Interviewer: The target is L-rhamnose mutarotase: MKRVGFLLKEREEYIEEYKTHHQNVWEEMKNALVKHGWNNYSLFIRSDGLLFGYFEARESFPKCLDGMSKERINTKWQEVMSPYFEVLESSAPDQSMVELEEVFHLD

The starting design is an 84-residue minibinder: LRERLLRVREIFRGSPDRRVIAVANLILKFIPDNGLIDVDEVDDDELFERFYARYGETLAFLGFSREQARAIFDEFMRRLRALQ

Modelled complex:
Amino acid sequence: MKRVGFLLKEREEYIEEYKTHHQNVWEEMKNALVKHGWNNYSLFIRSDGLLFGYFEARESFPKCLDGMSKERINTKWQEVMSPYFEVLESSAPDQSMVELEEVFHLD
Amino acid sequence: LRERLLRVREIFRGSPDRRVIAVANLILKFIPDNGLIDVDEVDDDELFERFYARYGETLAFLGFSREQARAIFDEFMRRLRALQ
């Protein structure tokens, strides 16, 4: 598996709404993530809206994203989430994730 | 029209149920996608049926019944029509 860190920018005025949606993530959405190799997935948010994601990809980040792009439930999820992010007008948030370079790891 | 829609969305950000803004965002997206609709003259029953046909599954995933979604939709339209 490959360790993946990524960034997104949440619109500051919607941080609390964003958090509320993640208190009960749809079961179908969680099943799709597991199906497409999103292991040990956590999201962290800073008070100014900087969102940090970490997960362990079964194969690679592009393959995990491609798998999700084919899931109807993810399309619905991204449609709900997109107004909460600083993203290009026609882009889904998961199309705007900025992958980070791993610079240190300790088991 | 877009400015009126954004102003109504801002009212919904004050809702005690923080999920309600997601419904307002879907309505804001839906209205322009349905062409040149005169929101002050449209039949709300027909418009809601089209809205629910497009977004009913998403609304259910968000935790809203059809009746709850209709109530939110009606309030949105009422406020939209109250603005200049």
């Amino acid at each position: 598996m490959k360790r993946v860190g990524f960034l997104l920018k949440e619109r500051e005025e919607y941080i609390e709404e964003y958090k509320t949606h993640h208190q009960n993530v749809w079961e179908e959405m969680k099943n799709a993530l597991v199906k497409h190799g999103w292991n040990n997935y956590s999201l962290f948010i800073r008070s100014d809206g900087l969102l940090f994601g970490y997960f362990e990809a079964r194969e690679s980040f592009p393959k995990c994203l491609d798998g999700m792009s084919k899931e109807r439930i993810n399309t619905k999820w991204q449609e709900v989430m997109s107004p909460y992010f600083e993203v290009l007008e026609s882009s889904a948030p998961d199309q705007s994730m900025v992958e980070l370079e791993e610079v240190f790891h300790l088991d | 029209l877009r400015e009126r829609l954004l102003r109504v969305r801002e009212i919904f950000r004050g809702s005690p149920d923080r999920r309600v803004i997601a419904v307002a965002n879907l309505i804001l997206k839906f209205i322009p996608d349905n062409g040149l609709i005169d929101v002050d003259e449209v039949d709300d029953d027909e418009l809601f049926e089209r809205f629910y046909a497009r977004y009913g599954e998403t609304l259910a995933f968000l935790g809203f019944s059809r009746e709850q979604a209709r109530a939110i939709f009606d309030e949105f339209m009422r406020r939209l029509r109250a603005l200049q």

Where does it sit?

Designer: Mainly against the target's helices. The site includes charged Glu17, Arg72, Lys76 and Glu79, alongside Tyr14, Trp26, Ile73, Val80, Pro83 and Tyr84, which offer surfaces for packing. All structures and outcomes here are computed, not measured.

Interviewer: The first binder mutant has glycine in place of Arg9, tyrosine in place of Arg13 and alanine in place of Leu26. On the target, the arginines hydrogen-bond to Tyr14 and the Glu13 backbone respectively, and the leucine grazes Glu79. Is it worse than the start?

Designer: Yes, it is predicted to be far worse, with no reliable pose. Losing those hydrogen bonds may matter, but the edits can't be separated.

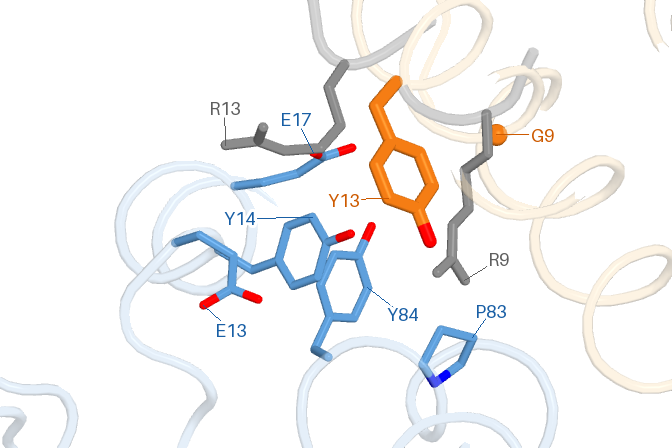
Tyrosine in place of Arg13 and glycine in place of Arg9 near target Glu13 and Tyr14, with old side chains gray, new ones orange and target residues blue. The close-ups each come from a single predicted structure, whose polar contacts are dashed; some don't hold up in repeat predictions, and the text doesn't count them.

Interviewer: Binder Arg19 rests against target His21. Would lysine in its place tighten or loosen the grip?

Designer: Loosen it greatly, the prediction says, leaving the placement uncertain. Lysine keeps the positive charge, so charge alone seems insufficient.

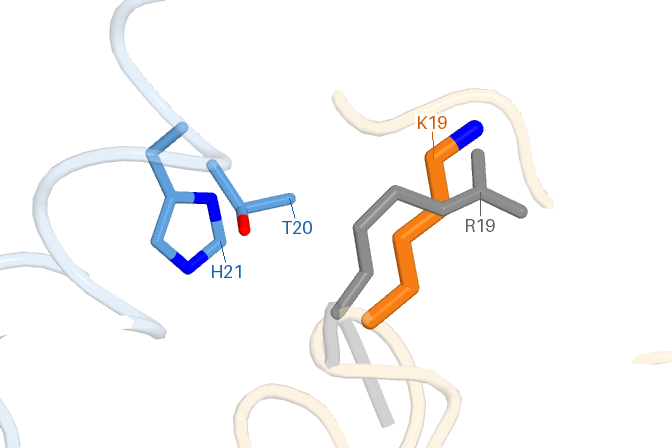
Lysine in place of Arg19, overlaid on the earlier pose beside target Thr20 and His21.

Interviewer: Should I expect valine in place of Arg19, at that same contact, to boost binding?

Designer: No, expect a steep decline. No dependable pose emerges. Both replacements may lack arginine's reach and its flat guanidinium group, which can lie against a ring.

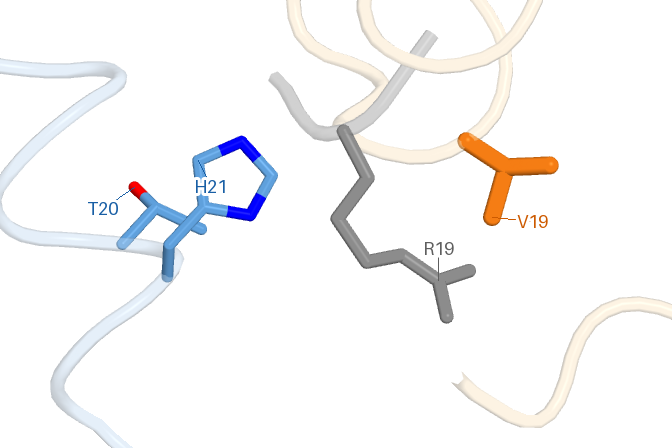
Valine in place of Arg19, overlaid on the earlier pose beside target Thr20 and His21.

Interviewer: Is the mutant with tyrosine in place of Asn25, which contacts target Pro83, a worse binder?

Designer: Yes, much worse in the prediction, and its position is unresolved. A bulky ring may not fit where the small amide sits.

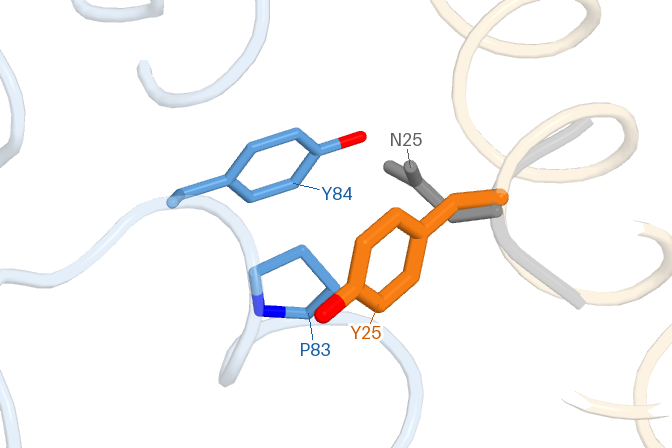
Tyrosine in place of Asn25, overlaid on the earlier pose near target Pro83 and Tyr84.

Interviewer: Take asparagine in place of Arg13, arginine in place of Lys29 and valine in place of Leu62. On the target, the old arginine meets Glu13 and Tyr14, the lysine pairs with Glu79, and the leucine touches Trp26 and Val80. Tighter or looser?

Designer: Far looser, as modelled, without a trustworthy pose. Shortening two contact residues could explain it, though no single edit can be blamed.

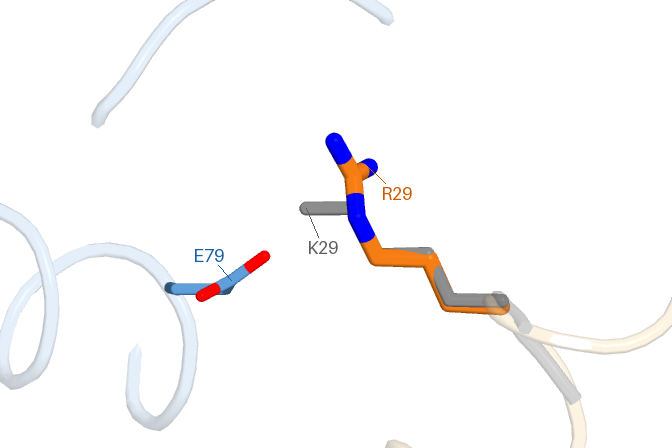
Arginine in place of Lys29, overlaid on the earlier pose near target Glu79.

Interviewer: Binder Ile21 lies against target Glu17 and Tyr84. Should I expect a boost from alanine in its place?

Designer: No, expect a large drop. The pose is uncertain, but a lone methyl group probably leaves that space underfilled.

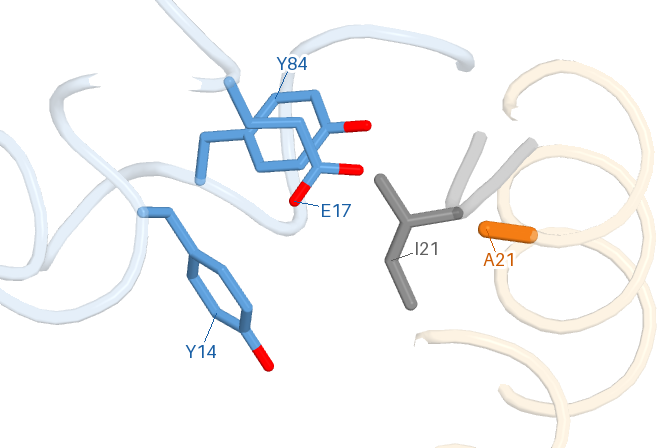
Alanine in place of Ile21, with target Tyr14, Glu17 and Tyr84.

Interviewer: Binder Arg18 forms a salt bridge with target Glu17 and touches its neighbours Glu16 and Thr20. Is histidine in its place worse?

Designer: Yes, predicted binding is worse, with no clear placement. Histidine is shorter and mostly neutral, so it probably can't sustain the bridge.

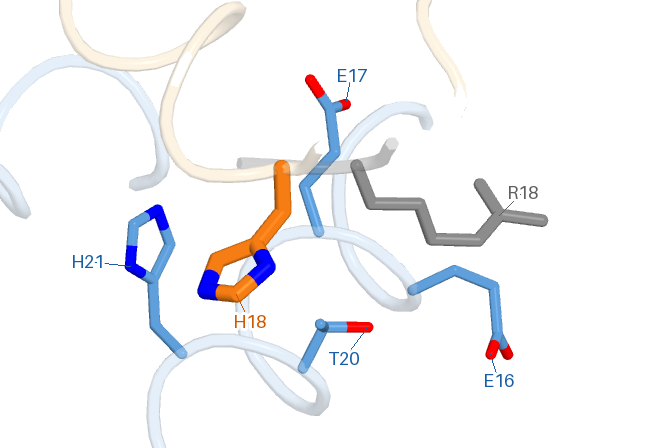
Histidine in place of Arg18, with target Glu16, Glu17 and Thr20.

Interviewer: Binder Phe61 contacts the target's Trp26, Glu28, Ile73 and Lys76, and its backbone hydrogen-bonds to that tryptophan. Would leucine in its place tighten or loosen the grip?

Designer: Tighten it, by prediction, making this the best design so far. Leucine keeps the backbone bond and the packing against target Trp26 and Ile73. It may fit more comfortably than the ring, though no added contact explains the gain.

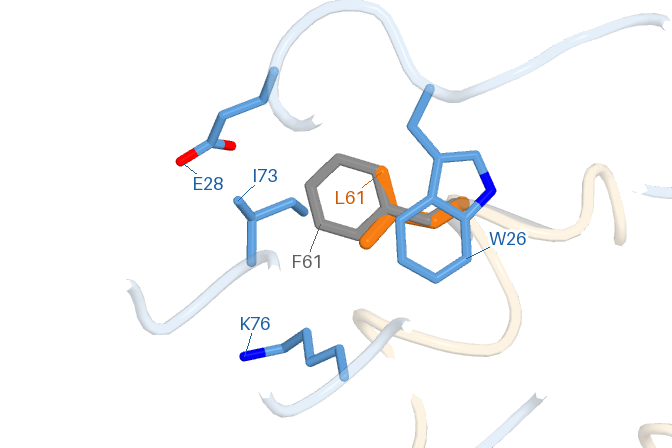
Leucine in place of Phe61, with target Trp26, Glu28, Ile73 and Lys76.

Interviewer: Onto that design go phenylalanine in place of Ile21, alanine in place of Leu28 and valine in place of Pro32. Only the isoleucine has steady contacts, with target Glu17 and Tyr84. Should I expect a boost?

Designer: Yes, a large boost is predicted, and all three edits carry forward. Binder Phe21 keeps both partners and adds target Tyr14. The binder's Val32, Arg2 and Leu6 now meet target Leu88, which binder Ala28 just brushes, and binder Arg9 reaches target Val87. Binder Lys29 leaves target Glu79 for the target's Leu88, Glu89 and Ser90. Fuller aromatic packing and a hold on that loop plausibly help, but the credit belongs to the set.

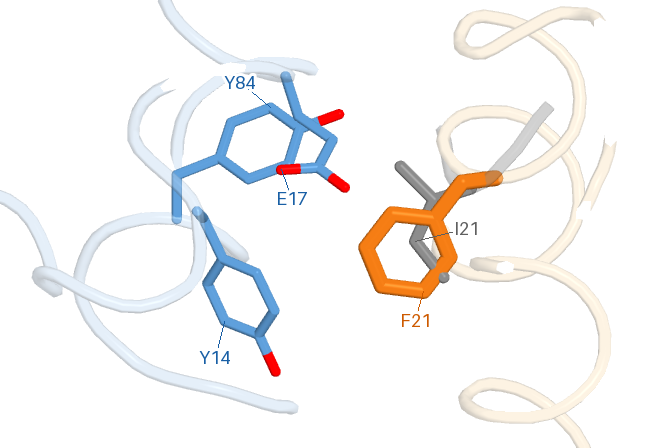
Phenylalanine in place of Ile21, with target Tyr14, Glu17 and Tyr84.

Interviewer: Is leucine in place of Asp33, which skims target Ser90, worse than the best design so far?

Designer: Yes, it is computed to be worse. Leucine also only skims the serine, while binder Lys29 loses its packing and hydrogen bond there. The aspartate may help position that lysine.

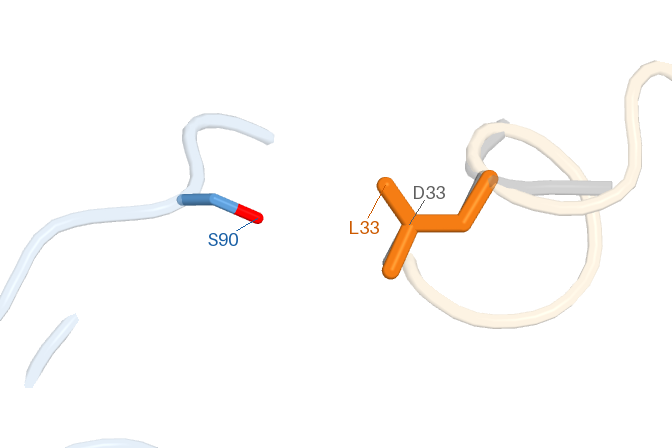
Leucine in place of Asp33, beside target Ser90.

Interviewer: Now asparagine in place of Arg2, tryptophan in place of Leu6 and methionine in place of Leu61. On the target, the originals touch Leu88, Val87 with Leu88, and Trp26 with Ile73, respectively. Does the grip tighten or loosen?

Designer: It loosens sharply in the prediction. Methionine keeps leucine's contacts, but the other two new residues disengage, and the binder's Arg9 and Lys29 lose target Val87 and Ser90. That suggests trouble at the loop, without isolating an edit.

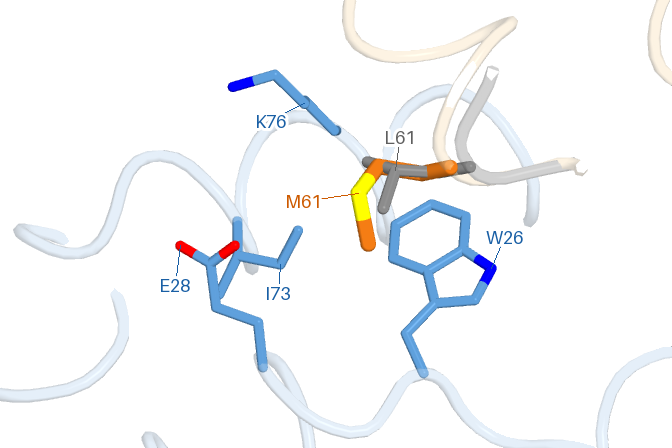
Methionine in place of Leu61, with target Trp26 and Ile73.

Interviewer: Binder Ala28 hardly reaches target Leu88. Should I expect leucine in its place to boost binding?

Designer: No, expect a decline. The restored leucine does pack against target Leu88, but binder Lys29 loses target Ser90 and binder Leu62 loses target Trp26. The extra bulk seems to shift the wider interface.

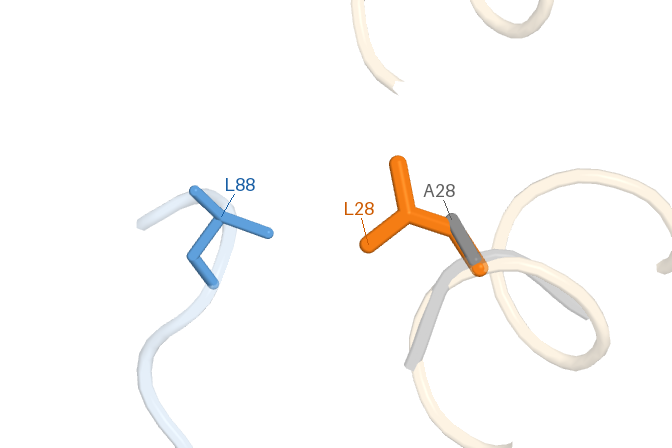
Leucine in place of Ala28, beside target Leu88.

Interviewer: Binder Arg9 hydrogen-bonds to target Tyr14 and leans on target Val87. Is proline in its place worse?

Designer: No, they're predicted to be comparable, and arginine stays. Proline makes no steady contact, the binder's Arg2 and Leu6 leave target Leu88, and the hydrogen bond to target Ser90 goes. However, binder Glu10 gains target Tyr14 and binder Arg19 regains target His21, which may compensate.

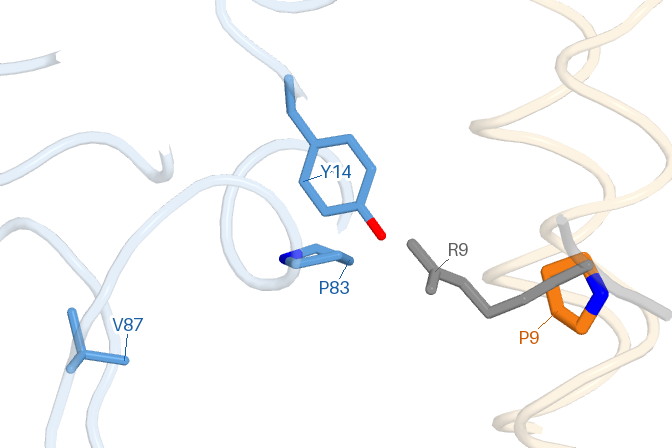
Proline in place of Arg9, with target Tyr14, Pro83 and Val87.

Interviewer: What about tryptophan in place of Arg2, isoleucine in place of Arg9 and arginine in place of Lys29? Together the originals hold target Tyr14 and the loop from Val87 to Ser90. Tighter or looser?

Designer: Much looser, as computed. Tryptophan and isoleucine find no steady partners, and the new arginine only brushes the target's Glu89 and Ser90. Weakening several holds at once is the likely cause.

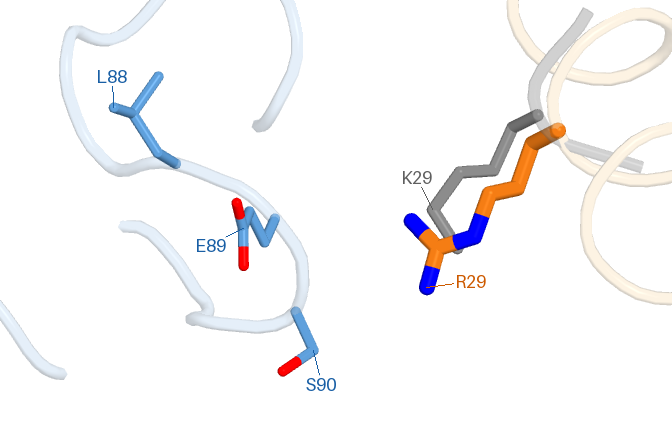
Arginine in place of Lys29, with target Leu88, Glu89 and Ser90.

Interviewer: Consider valine in place of Lys29, aspartate in place of Glu57 and arginine in place of Leu61. On the target, the lysine holds that loop, the glutamate bridges Arg72 and Lys76, and the leucine meets Trp26 and Ile73. Should I expect a boost?

Designer: No, expect a severe decline. There is no reliable pose to read, but shorter polar reach and a charge on a greasy patch could both contribute.

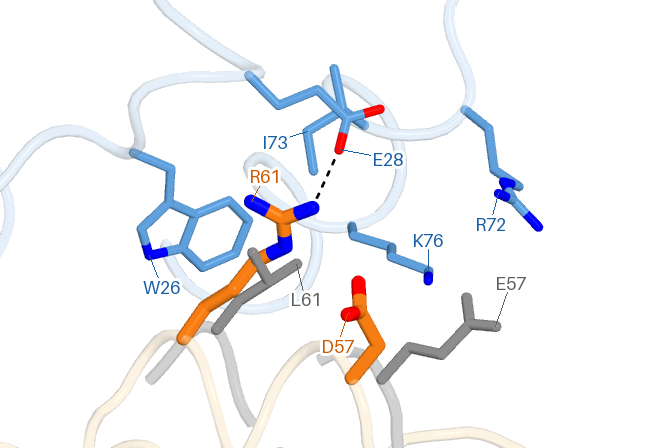
Arginine in place of Leu61 and aspartate in place of Glu57, with target Trp26, Arg72, Ile73 and Lys76.

Interviewer: Is phenylalanine in place of Lys29 worse on its own? The lysine lies along the loop and hydrogen-bonds to target Ser90.

Designer: Yes, far worse by prediction. The ring contacts the target's Pro83, Leu88 and Glu89 but not Ser90, and binder Arg9 loses target Val87. A flexible amine probably suits this partly polar, acidic stretch better.

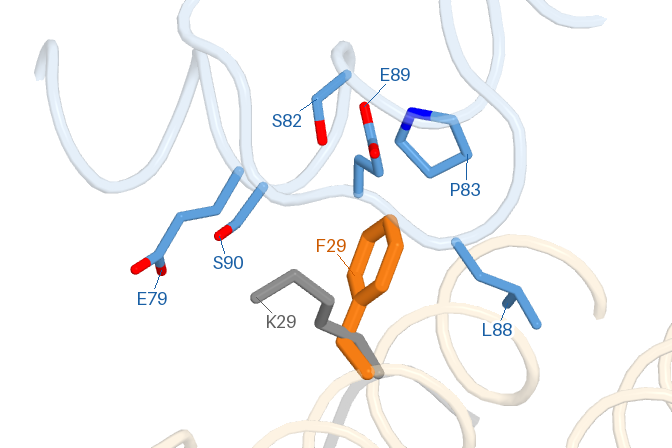
Phenylalanine in place of Lys29, with target Pro83, Leu88, Glu89 and Ser90.

Interviewer: Take aspartate in place of Leu6, glycine in place of Arg9 and tyrosine in place of Ala22. On the target, the leucine covers Val87 and Leu88, the arginine meets Tyr14 and Val87, and the alanine grazes His21, Val80 and Tyr84. Would the grip tighten or loosen?

Designer: It is predicted to loosen greatly, with the placement unresolved. Charge beside nonpolar residues, a helix weakened by glycine and crowding by tyrosine are all possible causes.

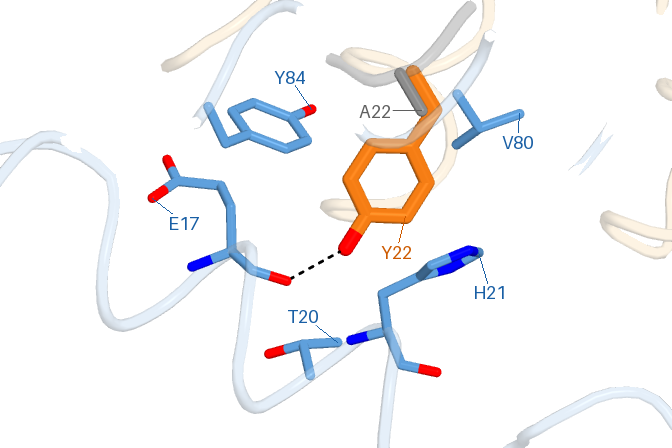
Tyrosine in place of Ala22, with target His21, Val80 and Tyr84.

Interviewer: Which design is best overall?

Designer: The one carrying Phe21, Ala28, Val32 and Leu61. It has a confidently modelled interface and is predicted to bind far better than the start: LRERLLRVREIFRGSPDRRVFAVANLIAKFIVDNGLIDVDEVDDDELFERFYARYGETLALLGFSREQARAIFDEFMRRLRALQ

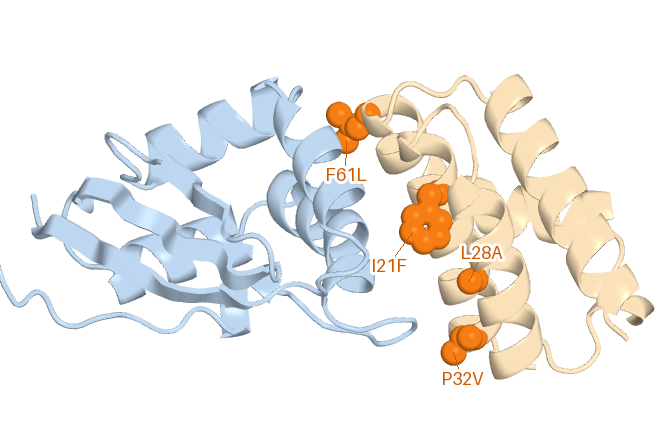
The final complex, with the target pale blue, the binder pale orange and side chains that differ from the start as orange spheres.

Interviewer: What does this target want from a binder?

Designer: The predictions favor well-fitted nonpolar side chains: leucines at binder positions 61 and 62 around target Trp26, phenylalanine at 21 against the target's Tyr14 and Tyr84, and leucine at 6 and valine at 32 on target Leu88, with a small alanine at 28. The choices at 21 and 32 are supported only as part of a set.

Around these, the favored binder has Arg13 and Arg18 facing target Glu17, Arg54 facing target Glu79, Glu57 facing the target's Arg72 and Lys76, and Lys29 reaching target Ser90. Binder Arg19 seems worth keeping despite lacking a steady final contact, while position 9 tolerates proline. The predictions argue against shrinking binder position 21, removing the charge at 18, or adding bulk at 25, 28 or 29, since even a new contact can cost others elsewhere.